Designing an antibody Fv against a Tlp homolog

The target is the protein Tlp homolog from Eubacteriales: MKNKPDDRTNNAARIQHNITNTIENIHRADEMIEETSDDNMRRTLEEKNKRREEALKGMKSEMKDETIARENGYK

The starting binder, with heavy (H:) and light (L:) chains each numbered sequentially, is: VH: QVQLQQSGTELKKPGASVKISCKATGYFSGVGLIEWIKQRPGHGLEWIGEIMRLLIITNYNENFKGKATFTANTSSNTVYMQLSSLTSEDSAVYYCARYGKMRGKLYWGQGTLVTVSA VL: DIVMTQSQKFMSTSVGDRVSVTCKASQNVGNNVAWYQEKPGQSPKTLIYSNTNRASGVPDRFTGSASGTDFTLTITNVQSEDLAEYFCQQSQSLPFTFGGGTKLEIK

Predicted starting complex, target first:
């Protein structure tokens, strides 16, 4: 499996963009959760947001790894 | 409706530290921000800063950098504020609060009284 | 930092009256002003957000208005339970800042 070494300088920006988009999606669902009186819809949205939160934790961990790689690449 | 429950009253000596907890009861997403606010009699309200518990992303009021430190238990709905090197100027009621996203409405915790005296 | 100024620290009024609490921002804060009520022994409670939106459960006699950087909380038909301190707050930019408060006494 090949990594593209030239993509490492842009991977942090890509990951940050995905983090920002995912946070925005959670906020939109939170607004619906606050508005809805439908308990089933609320639970479905809460569960979807929990999955998004797990994705965010993974993206944050990946961002940290890309930052370390860039620092080592400059040395 | 999410409620914020804070830890109880603290009596401390100058130079000590204190850690105040704020727990959301009910659904509160890990990307929701918790605001921290100081209230001293005669000095009004001061925004200390905010924390997103999921990623431990923080913003501090410059006036409180070095004084306040936010942490979170990422597996629970709980955030913490630690105040270091306490002086009498730190005697105050401390609130945590969160916004309702759609309406911009701030929901306040019940407050935690910290008293610093020799 | 954006300074929020409440020029009147104390106001006194009577039940049934109309009173206006004012707040001035040092620069443009858009639609990002809130008003809080703090009754004795209680935590602050949101009355108004986004300049003019009444929070759920707040009586119609509380209204917020804005003109430029001047913001007003108006209380009509004042009731004895309106004894409180009232604060404005901006959330346009960090750090969020509060007005110094206006204590309303009811005769």
């Amino acid at each position: 499996m090949k990594n593209k070494p030239d993509d490492r300088t842009n991977n942090a920006a890509r990951i940050q963009h995905n983090i920002t988009n995912t946070i925005e999606n959670i906020h939109r669902a939170d607004e619906m959760i606050e508005e809805t009186s439908d308990d089933n819809m609320r639970r479905t949205l809460e569960e979807k947001n929990k999955r998004r939160e797990e994705a965010l934790k993974g993206m944050k961990s990946e961002m940290k790894d890309e930052t370390i790689a860039r620092e080592n690449g400059y040395k | 409706q999410v409620q914020l429950q804070q830890s109880g009253t603290e009596l401390k000596k100058p130079g000590a530290s204190v850690k105040i907890s704020c727990k959301a009861t009910g659904y509160f997403s890990g990307v929701g921000l918790i605001e921290w606010i100081k209230q001293r009699p005669g000095h009004g309200l001061e925004w200390i800063g905010e924390i997103m518990r999921l990623l431990i992303i923080t913003n501090y009021n410059e006036n409180f950098k070095g004084k306040a430190t936010f942490t979170a238990n990422t597996s629970s709905n709980t955030v913490y504020m630690q105040l270091s090197s306490l002086t009498s100027e730190d005697s105050a009621v401390y609130y945590c609060a969160r916004y309702g996203k759609m309406r911009g409405k701030l929901y306040w915790g019940q407050g935690t009284l910290v008293t610093v005296s020799a | 930092d954006i300074v929020m100024t409440q020029s009147q620290k104390f106001m006194s009024t009577s039940v049934g009256d109309r009173v206006s609490v004012t707040c001035k921002a040092s620069q443009n804060v858009g639609n990002n002003v809130a008003w809080y009520q703090e009754k004795p022994g209680q935590s602050p409670k949101t009355l108004i957000y986004s300049n003019t939106n009444r929070a759920s459960g707040v009586p119609d006699r509380f209204t917020g208005s804005a003109s430029g950087t001047d913001f007003t909380l108006t209380i009509t038909n004042v009731q004895s339970e309106d004894l409180a301190e009232y604060f404005c707050q901006q959330s346009q930019s960090l750090p969020f800042t509060f007005g110094g408060g206006t204590k309303l006494e009811i005769k």

Every structure and binding outcome here comes from computation rather than experiment.

The first mutant has valine in place of H:Ser29 and threonine in place of H:Gly30, both in CDR-H1. The serine hydrogen-bonds to the target's Asp30, and the glycine backbone to the target's Glu53 (target residues carry no prefix). Introducing these edits greatly lowers the predicted affinity, so the starting design remains the current lead. No reliable binding pose emerges. Valine lacks serine's hydroxyl, and two branched side chains may crowd the loop.

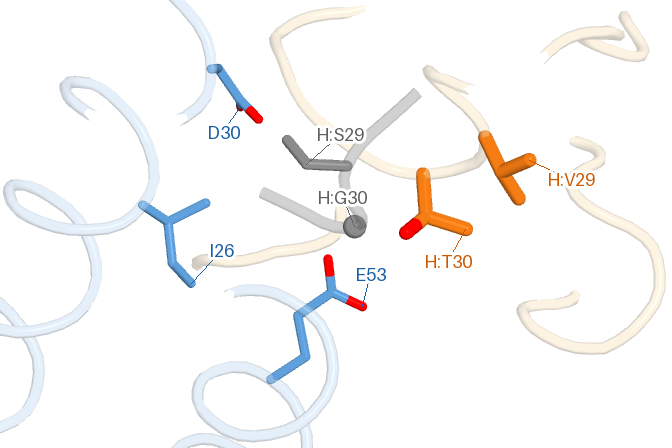
Valine at H:29 and threonine at H:30, overlaid on the earlier pose near Ile26, Asp30 and Glu53, with old side chains gray, new ones orange and target residues blue. Only one of the repeated predictions is pictured each time, with dashes for its possible hydrogen bonds; a bond that most other predictions lack is treated as absent in the text.

Next come phenylalanine in place of H:Tyr27 and asparagine in place of H:Lys101. The tyrosine hydrogen-bonds to Asp30 and Asn49 and rests against Ile33 and Glu46, while the lysine lies against His27. In this mutant, the modelled interaction is much weaker, and its geometry is uncertain. Phenylalanine keeps the ring but drops the hydroxyl, a plausible cost, although the lysine edit may also contribute.

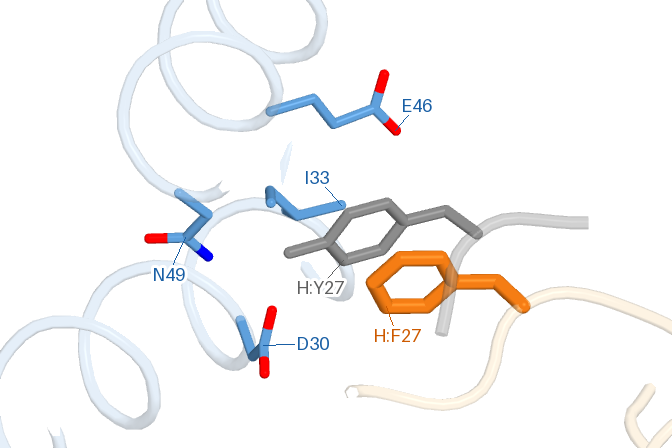
Phenylalanine at H:27, with Asp30, Ile33, Glu46 and Asn49.

Now take arginine in place of H:Tyr27 and asparagine in place of H:Leu54, a CDR-H2 residue that packs against Glu53, Leu56 and Lys57. Predicted recognition of the target is far poorer, with no dependable pose. Arginine might seem suited to the nearby acids, but it lacks tyrosine's shape, and asparagine gives up leucine's nonpolar surface.

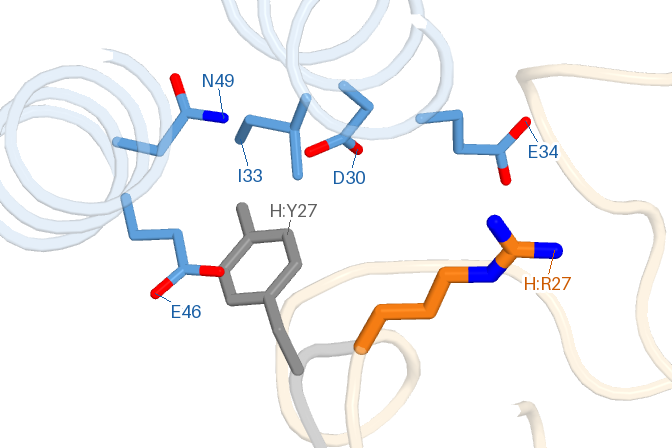
Arginine at H:27, overlaid on the earlier pose near Asp30, Ile33, Glu46 and Asn49.

The binder is next altered by aspartate in place of H:Gly30 and phenylalanine in place of H:Leu54, both of which contact Glu53. Its computed grip loosens sharply, and its placement becomes unclear. Aspartate may be repelled by Glu53, and a rigid ring may fit poorly where leucine sat.

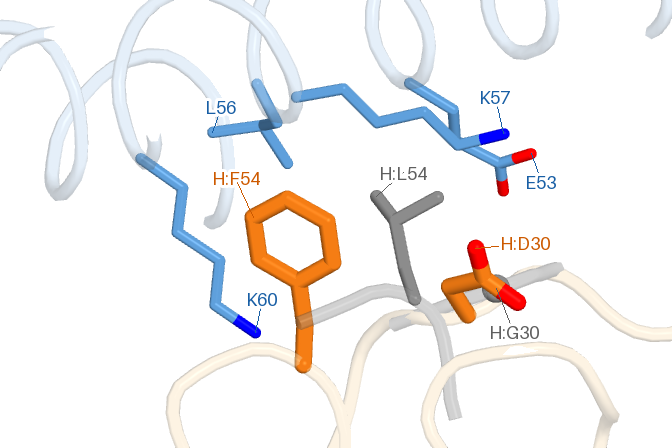
Phenylalanine at H:54 and aspartate at H:30, with Glu53, Leu56, Lys57 and Lys60.

Consider tyrosine in place of H:Ser29, the partner of Asp30, with serine in place of H:Gly100, which grazes Glu34 from CDR-H3. Introducing the pair lowers the expected affinity and leaves the pose in doubt. Tyrosine retains a hydroxyl but probably holds it too far out to reproduce serine's bond.

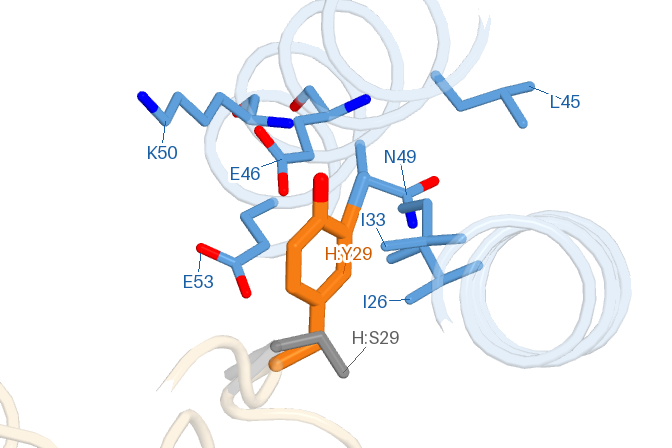
Tyrosine at H:29, with Ile26, Ile33, Glu46, Asn49 and Glu53.

Another mutant puts alanine in place of H:Tyr27, which bonds to Asp30 and Asn49, and isoleucine in place of H:Leu54, which lies on Leu56 and its neighbours. The predicted interaction is greatly weakened, and no trustworthy pose results. Losing both ring and hydroxyl seems the larger disruption, but the isoleucine is not tested alone.

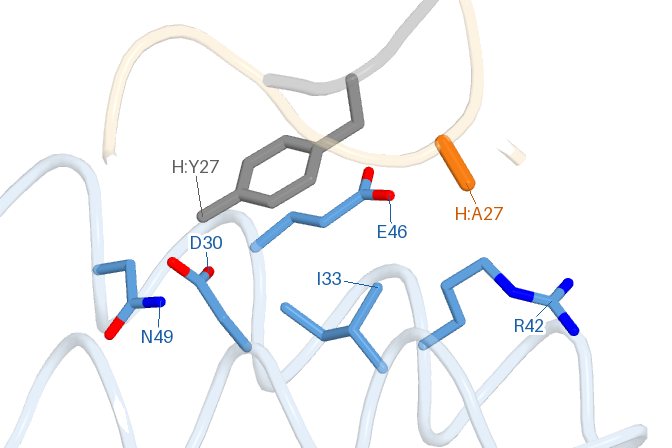
Alanine at H:27, overlaid on the earlier pose near Asp30, Ile33, Glu46 and Asn49.

We turn to leucine in place of H:Met102, which just brushes Glu31, and lysine in place of L:Leu94, which has no lasting target contact. Modelled recognition is better, and this mutant becomes the current lead, carrying both edits forward. The new leucine still only brushes Glu31, and the lysine finds no steady partner, so the contacts do not explain the gain.

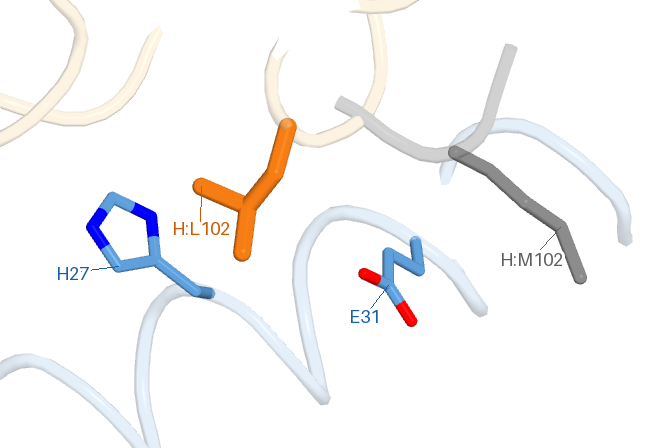
Leucine at H:102, with His27 and Glu31 and the old binder overlaid on the new pose.

The current lead is altered by asparagine in place of H:Gly30, whose backbone bonds to Glu53, and threonine in place of H:Arg98, which forms a salt bridge with Glu34. Its predicted grip loosens, and the edits are dropped. Asparagine bonds to and packs against Glu53, but threonine loses steady contact and the binder shifts. H:Arg103 gains Glu24 and His27, and H:Leu33 reaches Tyr74, while H:Tyr27 loses its hold on Asp30, Ile33 and Glu46. The new contacts apparently do not repay those lost.

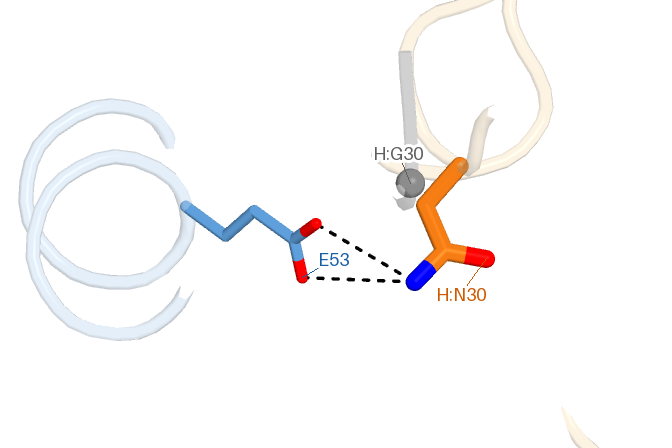
Asparagine at H:30, with Glu53.

Next are lysine in place of H:Gly100 and alanine in place of H:Leu102, which lightly touch Glu34 and Glu31 respectively. Introducing them keeps the computed affinity about the same, so the current lead stands. Lysine packs against Glu34 and forms a salt bridge with it, while alanine rests on Glu31. An exposed salt bridge may earn little once the cost of shedding water is paid, or the two edits may offset each other.

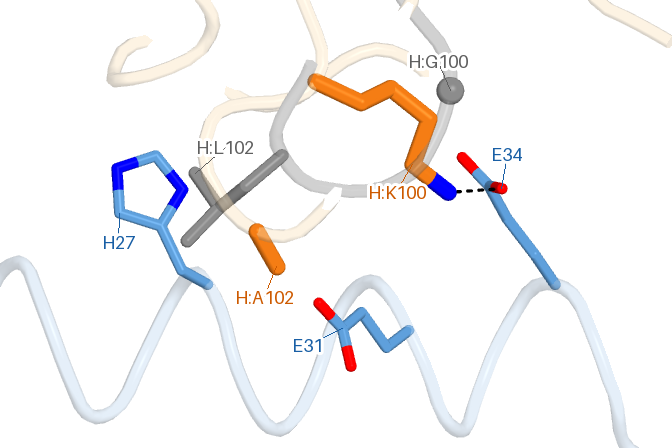
Alanine at H:102 and lysine at H:100, with His27, Glu31 and Glu34.

Now glutamate goes in place of H:Leu54, which packs on Glu53, Leu56 and Lys57, and asparagine in place of H:Leu102, at the edge of Glu31. The expected interaction is much weaker, without a credible pose. Both edits trade nonpolar side chains for polar ones, and the glutamate may also be repelled by Glu53 despite the nearby lysine.

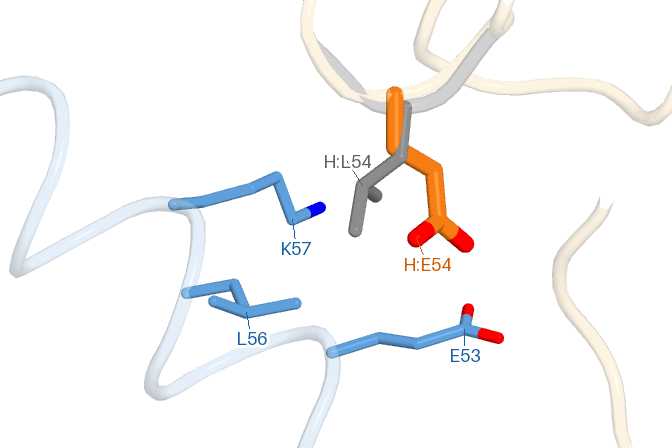
Glutamate at H:54, overlaid on the earlier pose near Glu53, Leu56 and Lys57.

The following mutant has phenylalanine in place of H:Gly100, which grazes Glu34, and tyrosine in place of L:Asn32, which makes no steady contact. Predicted recognition is far better, and both edits pass into a new current lead. The phenylalanine lies across Asp30, Glu31 and Glu34, while the tyrosine has no lasting contact. Elsewhere, the H:Val31 backbone bonds to His27, H:Leu33 packs on His27, and H:Met52 meets Ile23. Acidic side chains have carbon stems, and a broad ring may cover these better than serine or lysine can. An indirect contribution from the tyrosine remains possible.

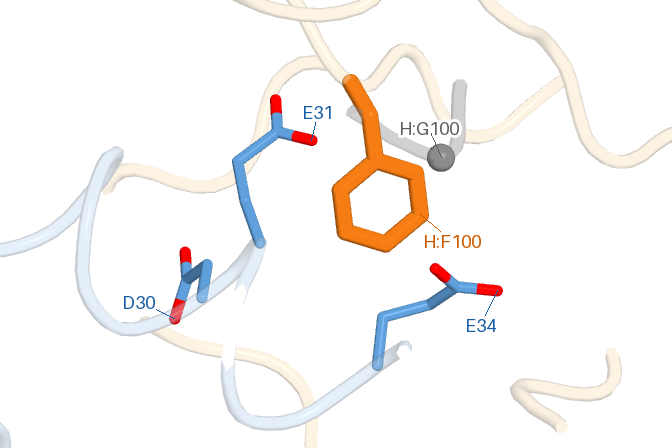
Phenylalanine at H:100, with Asp30, Glu31 and Glu34.

This current lead is altered by alanine in place of H:Tyr27, still bonded to Asp30 and Asn49, and histidine in place of H:Gly32, which skims Asp30. Its modelled grip loosens greatly, and the pose is unresolved. Alanine again removes the tyrosine's bonding and packing groups, and histidine may be too large for the glycine's space.

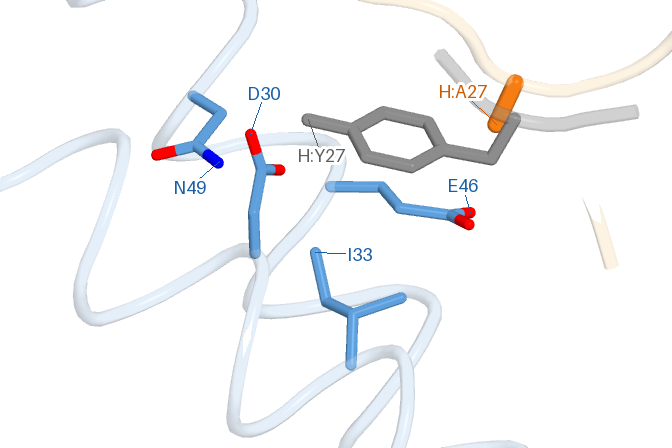
Alanine at H:27, with Asp30, Ile33, Glu46 and Asn49.

Take glutamine in place of H:Leu33, which packs on His27, and lysine in place of H:Leu102, which now packs on Arg28 and Glu31 and bonds to Glu31 through its backbone. Introducing these edits lowers the predicted affinity. Glutamine hardly reaches His27, although H:Val31 gains packing there. Lysine keeps the Glu31 contacts but brings its positive charge close to Arg28. Repulsion and thinner packing are both likely costs.

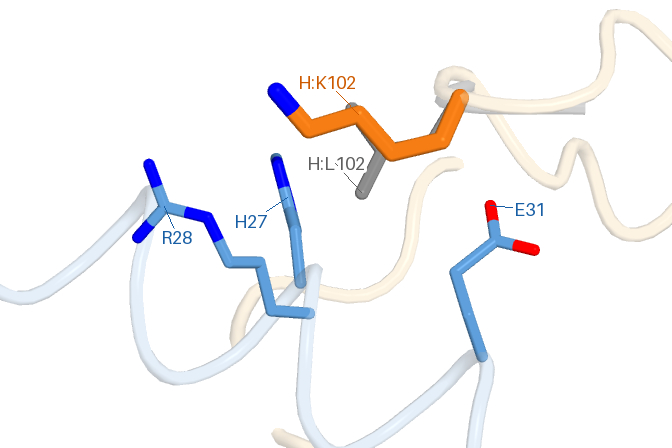
Lysine at H:102, with His27, Arg28 and Glu31.

Next, histidine goes in place of H:Gly32, beside Asp30, and aspartate in place of H:Lys101, whose backbone now bonds to Glu31. The computed interaction is greatly weakened, and no convincing pose forms. Aspartate brings negative charge to an acidic patch, but the histidine, shared with another much weaker mutant, could be responsible too.

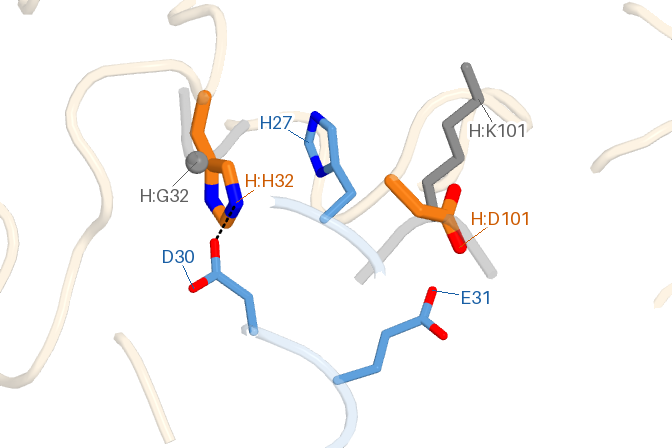
Aspartate at H:101 and histidine at H:32, with His27, Asp30 and Glu31.

Consider lysine in place of H:Ser29, which bonds to Asp30, and threonine in place of H:Lys105, which forms a salt bridge with Glu34. Expected recognition is far poorer, and the binding geometry is undetermined. Threonine cannot supply the salt bridge, and lysine, like valine and tyrosine before it, may be too bulky for the serine's site.

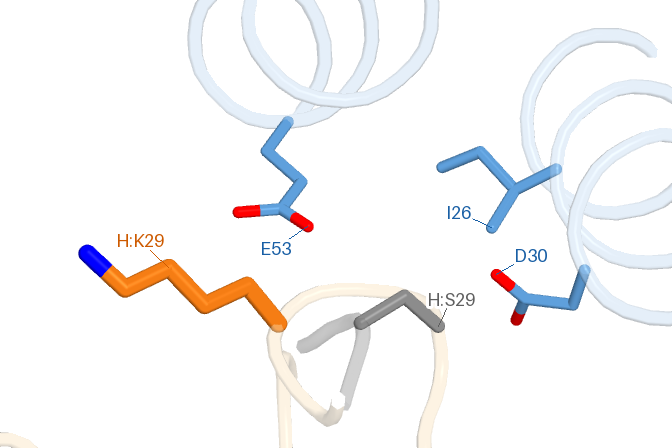
Lysine at H:29, overlaid on the earlier pose near Ile26, Asp30 and Glu53.

The binder is then altered by leucine in place of H:Tyr27, which touches Asp30, Ile33, Glu46 and Asn49, and tyrosine in place of H:Leu54, which touches Glu53, Leu56 and Lys57. Its predicted grip is much looser. The new leucine retains only the packing on Glu46. The new tyrosine packs on Ile19, Ile23, Leu56 and Lys60 and bonds to the Leu56 backbone, but leaves Glu53 and Lys57. Its wider reach apparently cannot make up for what is lost.

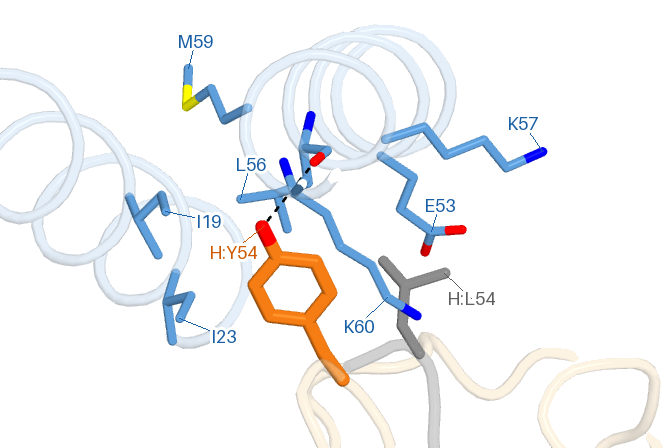
Tyrosine at H:54, with Ile19, Ile23, Glu53, Leu56, Lys57 and Lys60.

The best design overall carries H:Phe100, H:Leu102, L:Tyr32 and L:Lys94. It is predicted to bind far better than the start, with a confidently modelled interface, and its sequence is: VH: QVQLQQSGTELKKPGASVKISCKATGYFSGVGLIEWIKQRPGHGLEWIGEIMRLLIITNYNENFKGKATFTANTSSNTVYMQLSSLTSEDSAVYYCARYFKLRGKLYWGQGTLVTVSA VL: DIVMTQSQKFMSTSVGDRVSVTCKASQNVGNYVAWYQEKPGQSPKTLIYSNTNRASGVPDRFTGSASGTDFTLTITNVQSEDLAEYFCQQSQSKPFTFGGGTKLEIK

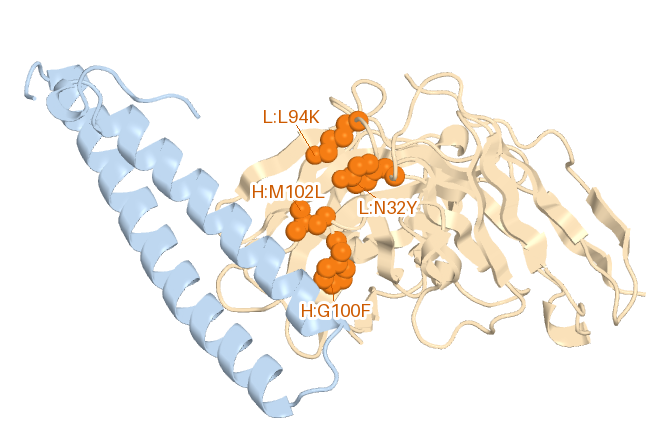
The final complex, with the target pale blue, the binder pale orange and the side chains that differ from the start as orange spheres.

On this helical target, the predictions favor an interface carried by the heavy chain. In CDR-H1, they favor tyrosine at H:27, with a hydroxyl for Asp30 and Asn49 and a ring for Ile33 and Glu46, a small hydrogen-bonding serine at H:29, and glycines at H:30 and H:32. Nonpolar side chains suit the neighbouring surface: H:Val31, H:Leu33 and H:Met52 cover Ile23, Ile26 and His27, H:Leu54 lies on Glu53, Leu56 and Lys57, and H:Leu55 meets Lys60.

In CDR-H3, they favor an aromatic ring at H:100 and leucine at H:102, surrounded by positive charges. In the final model, H:Arg98 pairs with Asp30, H:Arg103 with Glu31 and Glu35, and H:Lys105 with Glu34, which also bonds to H:Tyr107.

The predictions argue against replacing H:Tyr27 or H:Leu54, enlarging the small CDR-H1 residues, removing the CDR-H3 positive charges, or placing acids near the target's acids or lysine near Arg28. Because every edit comes with a partner, these preferences are inferences, firmest where several mutants agree.